Minibinder variants against NosL

The target was the nitrous oxide reductase accessory protein NosL, from Burkholderiales.

Target sequence: MPGSGAVRSASVAPPSPAEADVCRSILPHTYDARSGLPRHAARPIPQDARCPVCGMFPARTPRWAAQLIFDDGAAYFFDSPVSLLLYLQDVGRYSRGRLHTEVRASYVQDFETGTWLPLDSAWFVHGSDALGPMRAGNLPPFRTRSDAEAFARRHGGQILSAAPLRRALPDALRRQAPHRHGARPPGR

Starting binder sequence: MSEYERLVKIYYNLLSMQENIYKSLGIVHNSKISEKTKNKILDKLESSMDKVSGMKYDVDDELERLAQ

Computed backbone of the complex, before any changes:
């Protein structure tokens, strides 16, 4: 019987993060055709919604909230733009059975007016004195670059658009994120 | 036990703490306690999650250093 042939293998690999991942998938909110909203339009924040990244309740800090809607109308709500950006970098890790290519729309709120706008149209201020949920790194969003510049003159920080943030979230924001479900070091 | 293996164990314990905080958030949110007490507990649980996340990233950085 060859069952005892593997020598020293027990000292090598720690368990994979997927095997130790005890975070439960948060169920998305389905599209309600009776709402009168188009399937992929931004929605009001449900009072019971939980962020799939950090487990917090976006309705507790509605000014900072973000949302994401899939092709089929299923939606997630996030307590901050940082959580939305973290989710977008690893959709399948947070939502088993979902692919990044299924994401149809993502929204953040204009920080001055509280109105929804597409993530990819938004301007962000990084490094200001604004304090968002859990004091994690804050990215107040603005509808226009001019509004972001005005905010930065008053509160500090630098202006960023969505594209660089989607490619690589700055380390300070990553380190201060309230929860990175199932993450493991890239070094393997 | 190697130093790397010790840090991996710490990392998994931090993940378990995050799961327990996540579960507690749900239980408190759905409880019948006063809104004042509920919000106090939710605030502390959220702060705790932030601290655990920070520790997890610190351990992650050290794991990366030990790997190369």
């Amino acid at each position: 019987m060859p069952g005892s042939g593997a020598v020293r293998s027990a000292s090598v690999a720690p368990p994979s993060p997927a095997e130790a991942d005890v975070c439960r998938s948060i169920l998305p909110h389905t599209y309600d055709a009776r709402s009168g909203l188009p399937r992929h339009a931004a929605r009001p924040i449900p009072q019971d919604a939980r962020c799939p990244v950090c487990g917090m309740f976006p309705a507790r800090t509605p000014r900072w909230a973000a949302q994401l809607i899939f092709d089929d109308g299923a939606a997630y709500f996030f307590d901050s733009p940082v959580s939305l950006l973290l989710y977008l970098q690893d959709v399948g890790r947070y939502s088993r059975g979902r692919l990044h290519t299924e994401v149809r729309a993502s929204y953040v709120q204009d920080f001055e007016t509280g109105t929804w706008l597409p993530l990819d149209s938004a301007w962000f201020v990084h490094g200001s004195d604004a304090l968002g949920p859990m004091r994690a790194g804050n990215l107040p969003p603005f509808r226009t670059r001019s509004d972001a510049e005005a905010f930065a003159r008053r509160h500090g920080g630098q202006i960023l658009s969505a594209a660089p943030l989607r490619r690589a979230l700055p380390d300070a924001l990553r380190r201060q994120a309230p929860h990175r479900h199932g993450a493991r070091p890239p070094g393997r | 036990m190697s130093e790397y293996e010790r840090l991996v164990k710490i990392y998994y314990n931090l993940l378990s703490m995050q799961e327990n905080i996540y579960k507690s958030l749900g239980i408190v949110h759905n409880s019948k306690i006063s809104e004042k007490t509920k919000n106090k507990i939710l605030d502390k649980l959220e702060s705790s999650m932030d601290k655990v996340s920070g520790m997890k990233y610190d351990v992650d950085d050290e794991l990366e250093r030990l790997a190369q």

All structures and changes in binding described here came from prediction, and none was measured.

1. The first candidate changed E to D at position 19 and K to E at position 56, and was predicted to bind more weakly than its parent, the starting design. In the parent, E19 on the binder's first helix had only brushed the target's C23 and R24, while K56 on the second helix had grazed the target's R180. One edit shortened an acidic side chain, and the other put a negative charge near an arginine, which might have seemed favorable. The candidate could not be placed reliably on the target, so its contacts offered no explanation. Neither edit was kept.

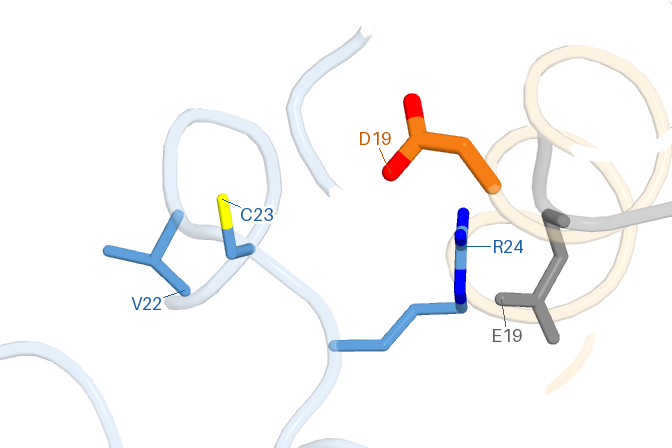
E to D at position 19, with the old side chain in gray, the new one in orange and the target's V22, C23 and R24 in blue. The close-ups each come from a single predicted structure, whose polar contacts are dashed; the text follows the consensus of the predictions, so the two can differ.

2. With L to M at position 42 and K to L at position 56, predicted affinity was much higher. Both positions lay on the second helix. The binder's L42 had rested against the target's R60, whereas M42 reached the target's F57 as well, plausibly because methionine is longer and more flexible. The binder's L56 settled against the target's H179 and removed a positive charge from an arginine-rich neighborhood. Elsewhere, binder E19 gained a salt bridge to target R24, while binder Y22, L25 and M49 lost contact with target I26, M56 and M134, respectively. The gain could not be divided between the edits, and both went into the new parent.

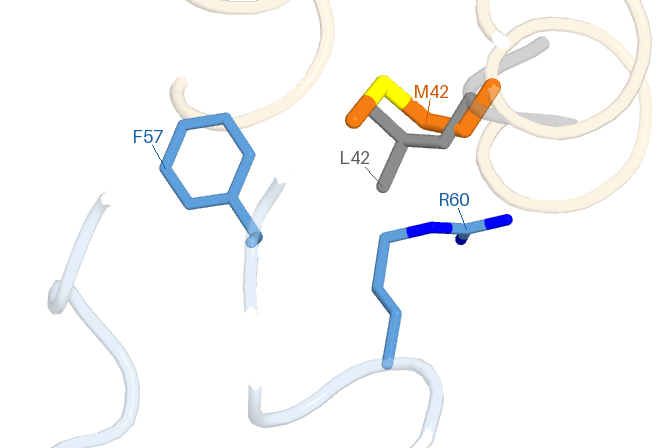
L to M at position 42, beside the target's F57 and R60.

3. Changing Y to S at position 4 and E to A at position 46 was predicted to be very harmful. The binder's Y4, near the start of the first helix, had leaned on the target's G187. Its E46, on the second helix, had lain against the target's M56 and formed a salt bridge with the target's R60. No dependable binding arrangement emerged for the candidate. Alanine cannot make that salt bridge, which was a likely cause, although losing the aromatic ring may also have mattered. The parent was retained.

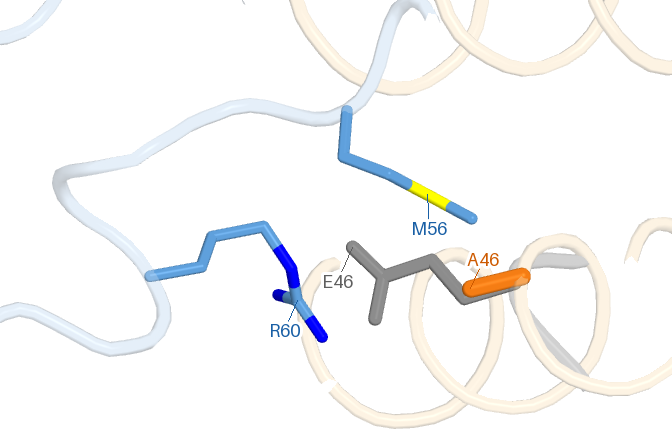
E to A at position 46, laid onto the parent's pose, with the target's M56 and R60.

4. A candidate carrying M to S at position 42 and E to T at position 64 was predicted to bind far more weakly. Its placement on the target was uncertain. In the parent, M42 had touched the target's F57 and R60, while E64, near the end of the second helix, had only skimmed the target's P186. A small, polar serine probably could not replace methionine's packing, though the paired edit left that unproven. Both edits were dropped.

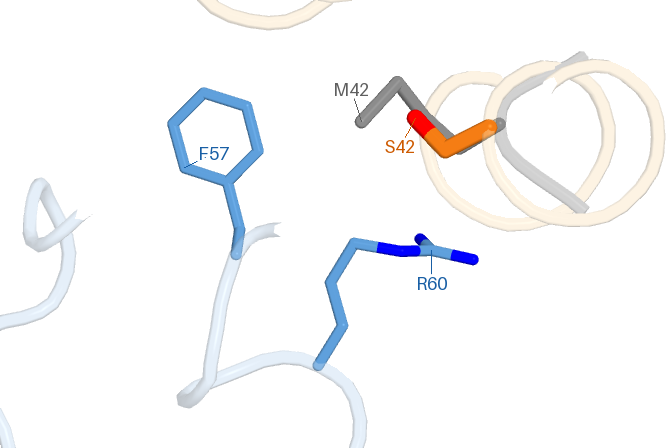
M to S at position 42, laid onto the parent's pose, with the target's F57 and R60.

5. The single edit M to Q at position 42 lowered predicted affinity. The binder's Q42 still lay along the target's R60 and added a hydrogen bond to it, but lacked methionine's contact with the target's F57. Binder L25 also regained its contact with target M56. Glutamine is close to methionine in length, so the result suggested that nonpolar contact with the phenylalanine ring was worth more here than a hydrogen bond. The parent kept M42.

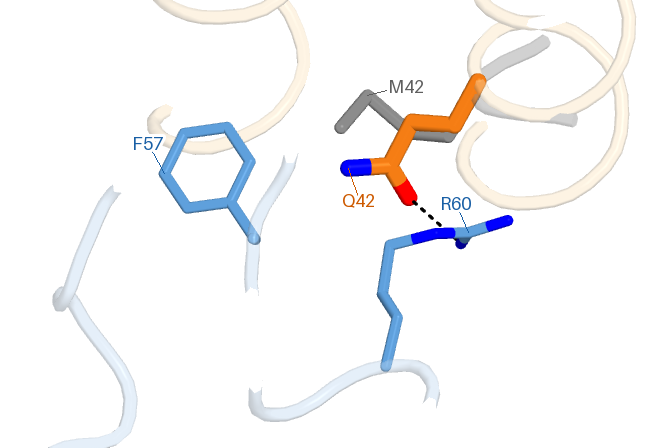
M to Q at position 42, next to the target's F57 and R60.

6. Changing Y to D at position 57 was predicted to be harmless, leaving binding about the same. On the second helix, the binder's Y57 had rested against the target's R175 and H179 and made a hydrogen bond to the backbone of target A177. The aspartate instead made a hydrogen bond to target H179, while binder L15 and Y22 picked up contacts with target H181 and I26, respectively. These gains, and an acid's compatibility with a basic stretch of the target, may have offset the missing ring. The edit was not carried forward.

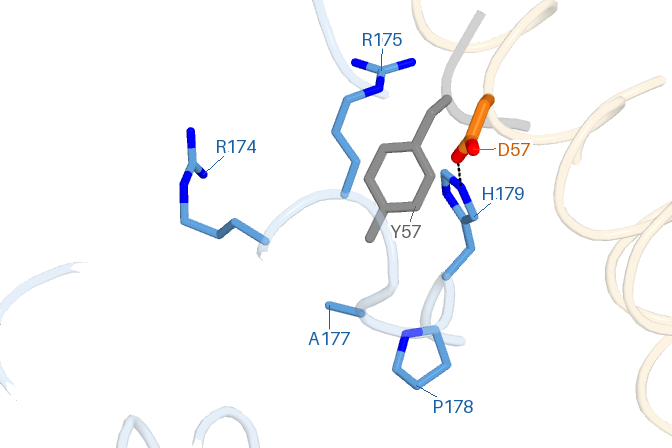
Y to D at position 57, among the target's R174, R175, A177, P178 and H179.

7. After L to E at position 25, predicted affinity was much lower. The binder's L25, on the first helix, had made only glancing contact with the target's R50, G55, M56 and F57, yet the candidate had no trustworthy bound structure. Despite the nearby arginine, this patch was largely nonpolar, and a glutamate there may have had to shed water without adequate compensation. Light contact had not meant that the position was free to vary. The parent stayed as it was.

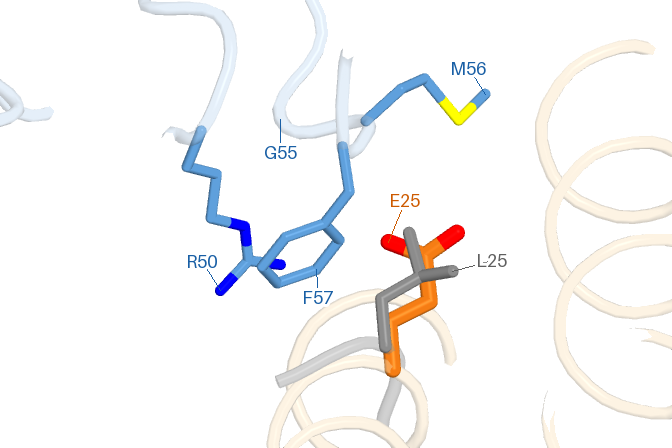
L to E at position 25, laid onto the parent's pose, with the target's R50, G55, M56 and F57.

8. Together, M to L at position 42 and L to F at position 56 were predicted to be strongly harmful. In the parent, M42 had met the target's F57 and R60, and L56 had met the target's H179. The candidate's own contacts could not be assigned reliably. Leucine at position 42 had not reached target F57 in the starting design, and the bulkier phenylalanine may have fitted poorly beside the histidine. Either edit or both could have been responsible, and neither was kept.

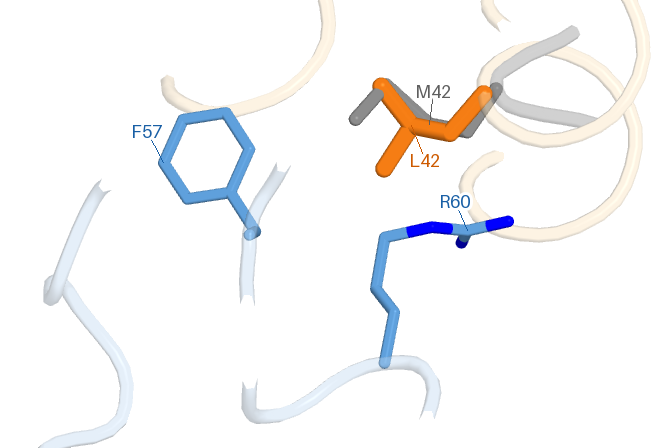
M to L at position 42, laid onto the parent's pose, with the target's F57 and R60.

9. With E to D at position 64, predicted affinity was essentially unchanged. The binder's E64 had been at the fringe of the target's P186, whereas D64 formed a salt bridge with the target's R184 as the binder shifted position. Binder Y12 gained a hydrogen bond to the backbone of that arginine, and binder L15 and Y22 came against target H181 and I26, respectively. The contacts did not explain why these additions brought no benefit. The parent kept E64.

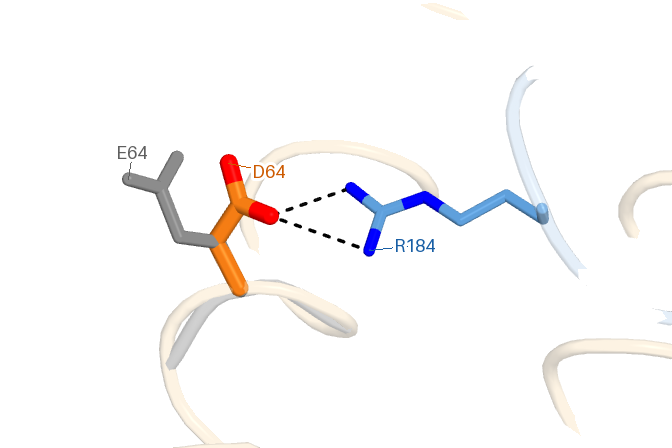
E to D at position 64, with the parent laid onto the candidate's pose beside the target's R184.

10. The candidate with E to D at position 46 and K to T at position 51 was predicted to bind much more weakly. Both edits fell on the second helix, and no convincing complex was obtained. The binder's E46 had engaged the target's M56 and R60, while its K51 had only just reached the target's R135. Aspartate keeps the charge but is one carbon shorter, so reach may have mattered at position 46. That reading agreed with the alanine in candidate 3, although neither candidate isolated the position. Both edits were set aside.

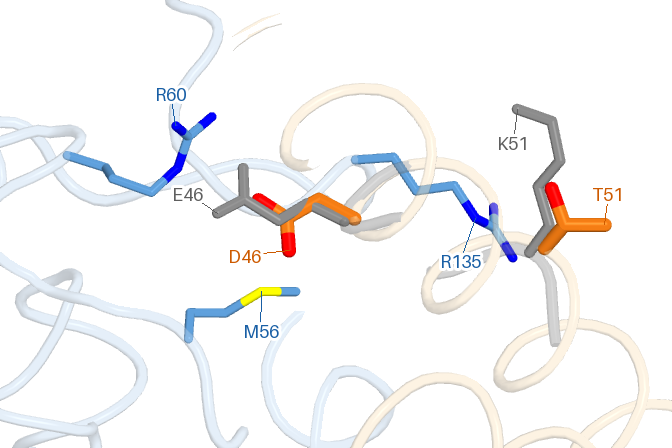
E to D at position 46 and K to T at position 51, laid onto the parent's pose, with the target's M56, R60 and R135.

11. With Y to W at position 11 and E to K at position 19, the candidate was predicted to bind far more tightly. Both edits lay on the first helix. The binder's Y11 had covered the target's H179 and P185, and the larger W11 extended that cover to target A183 and R184, as might suit a broad ring lying along a loop. Binder E19 had touched target A20 and paired with target R24, whereas K19 lay against target H181 and made a hydrogen bond to its backbone. Binder L25 and L63 also gained contacts with target M56 and P186, respectively. Both new side chains engaged the target's C-terminal loop, so neither could take sole credit. This candidate became the parent.

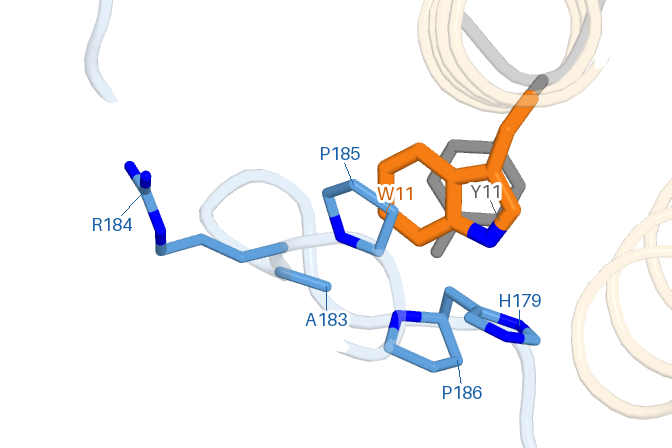
Y to W at position 11, with the target's H179, A183, R184, P185 and P186.

12. On its own, M to I at position 42 was predicted to be very harmful. The parent's M42 had lain against the target's F57 and R60, but the isoleucine candidate could not be positioned with any certainty. Hydrophobicity alone was evidently not enough. Isoleucine is shorter and branches next to the backbone, so it probably could not follow methionine's path. Taken with serine, glutamine and leucine, it pointed to a preference for a long, unbranched, nonpolar side chain. M42 stayed.

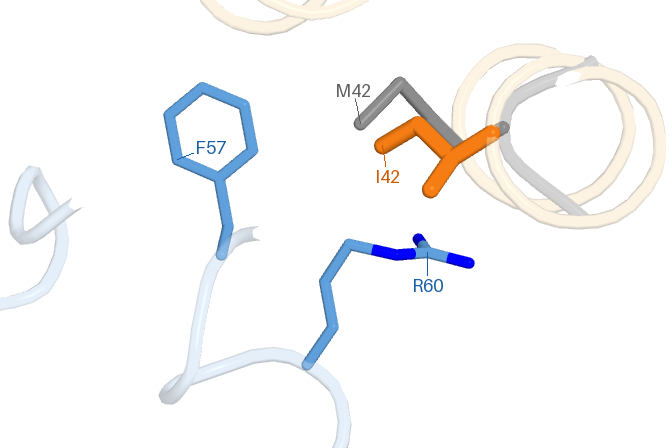
M to I at position 42, laid onto the parent's pose, with the target's F57 and R60.

13. Changing W to K at position 11 and H to T at position 29 made predicted affinity far lower. The binder's W11 had spread across the target's H179, A183, R184 and P185. Farther along the first helix, its H29 had touched target F57 and made a hydrogen bond to the backbone of target Q47. The candidate's binding mode was unresolved. Lysine removed a broad ring and brought positive charge toward the target's R184, while threonine may have been too short to stand in for histidine, but the two effects could not be separated. The parent was retained.

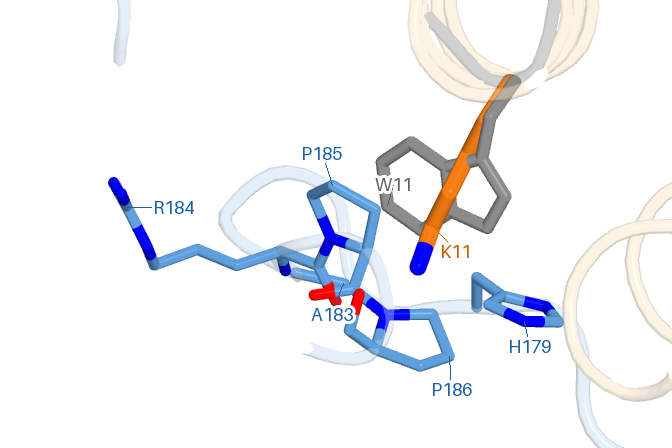
W to K at position 11, laid onto the parent's pose, with the target's H179, A183, R184, P185 and P186.

14. The edit D to G at position 50 was predicted to be helpful. In the middle of the second helix, the binder's D50 had pressed against the target's M134, which glycine scarcely reached. The new contacts arose nearby: binder D43 and E46 each formed a salt bridge with the target's R135, and binder S47 came to rest against it. Glycine usually destabilizes a helix, but removing the aspartate may have made room for this arrangement and taken a charge away from a nonpolar methionine. The edit was carried into the new parent.

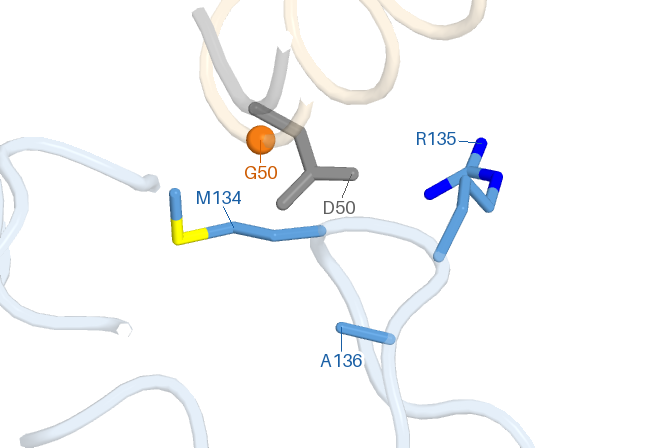
D to G at position 50, near the target's M134, R135 and A136.

15. With S to I at position 53, predicted affinity was higher. The binder's S53, on the second helix, had made only faint contact with the target's P178 and H179. Isoleucine fitted against the target's M134, Q176 and P178, probably filling a partly nonpolar space that serine had left open. Binder V8 also gained contact with target P185, while binder M49 lost contact with target P178 and binder Y57 lost a backbone hydrogen bond with target R175. This candidate replaced the parent.

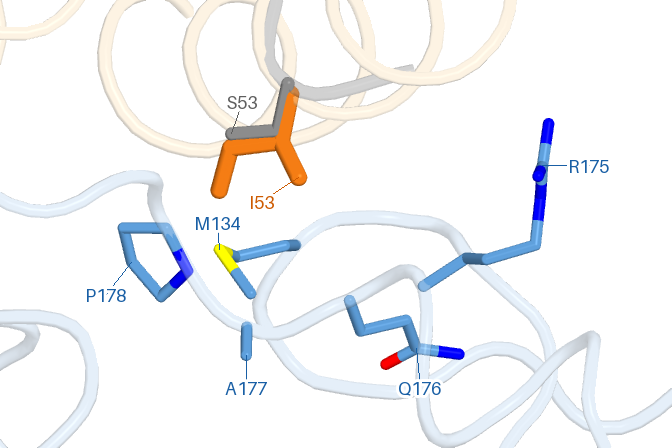
S to I at position 53, among the target's M134, R175, Q176, A177 and P178.

16. Changing Y to W at position 4 and N to K at position 30 was predicted to be harmless, with no clear gain. The binder's Y4 had made a hydrogen bond to the backbone of the target's P186 and leaned on target R188. W4 gave up that bond and lay against target G187 and R188, apparently an even exchange. At position 30, also on the first helix, neither side chain contacted the target consistently. Neither edit was kept.

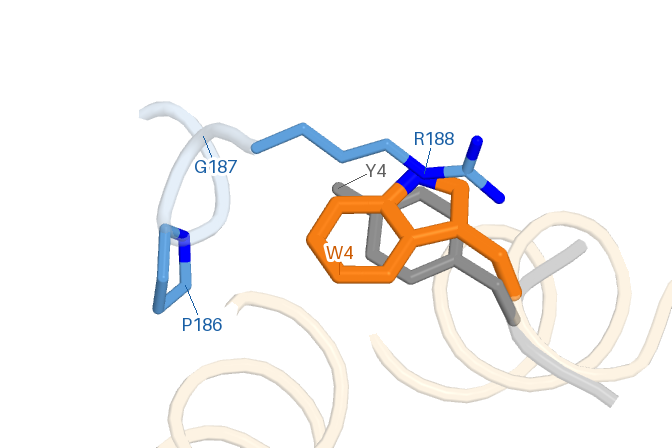
Y to W at position 4, alongside the target's P186, G187 and R188.

The best design overall was candidate 15, which had a confidently modelled interface and was predicted to bind far more tightly than the start. It carried Y to W at position 11, E to K at position 19, L to M at position 42, D to G at position 50, S to I at position 53 and K to L at position 56.

Final binder sequence: MSEYERLVKIWYNLLSMQKNIYKSLGIVHNSKISEKTKNKIMDKLESSMGKVIGMLYDVDDELERLAQ

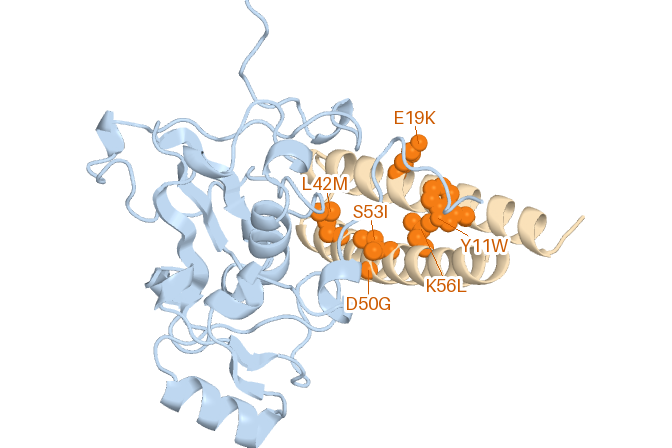
The whole final complex, with the target in pale blue, the binder in pale orange and the side chains that differ from the start as orange spheres.

Around the target's M56, F57 and R60, the predictions favored a long, flexible, nonpolar methionine at binder position 42 and leucine over glutamate at position 25, with binder Y22 and H29 contacting the same region. Near the target's M134, they favored glycine at position 50 and a larger hydrophobic side chain at position 53. The binder's acidic D43 and E46 paired with the target's R60 and R135. Along the target's C-terminal loop, the favored combination was a broad aromatic ring at position 11, lysine at position 19 and leucine at position 56, although none of these was tested alone.

The predictions argued against polar or branched replacements at binder position 42 and an acid at position 25. On the weaker evidence of paired edits, they also argued against shortening the binder's E46 or removing the rings of its W11 and H29. Binder positions 4, 30, 57 and 64 tolerated the replacements tried, and a new hydrogen bond or salt bridge was not in itself enough to raise predicted affinity.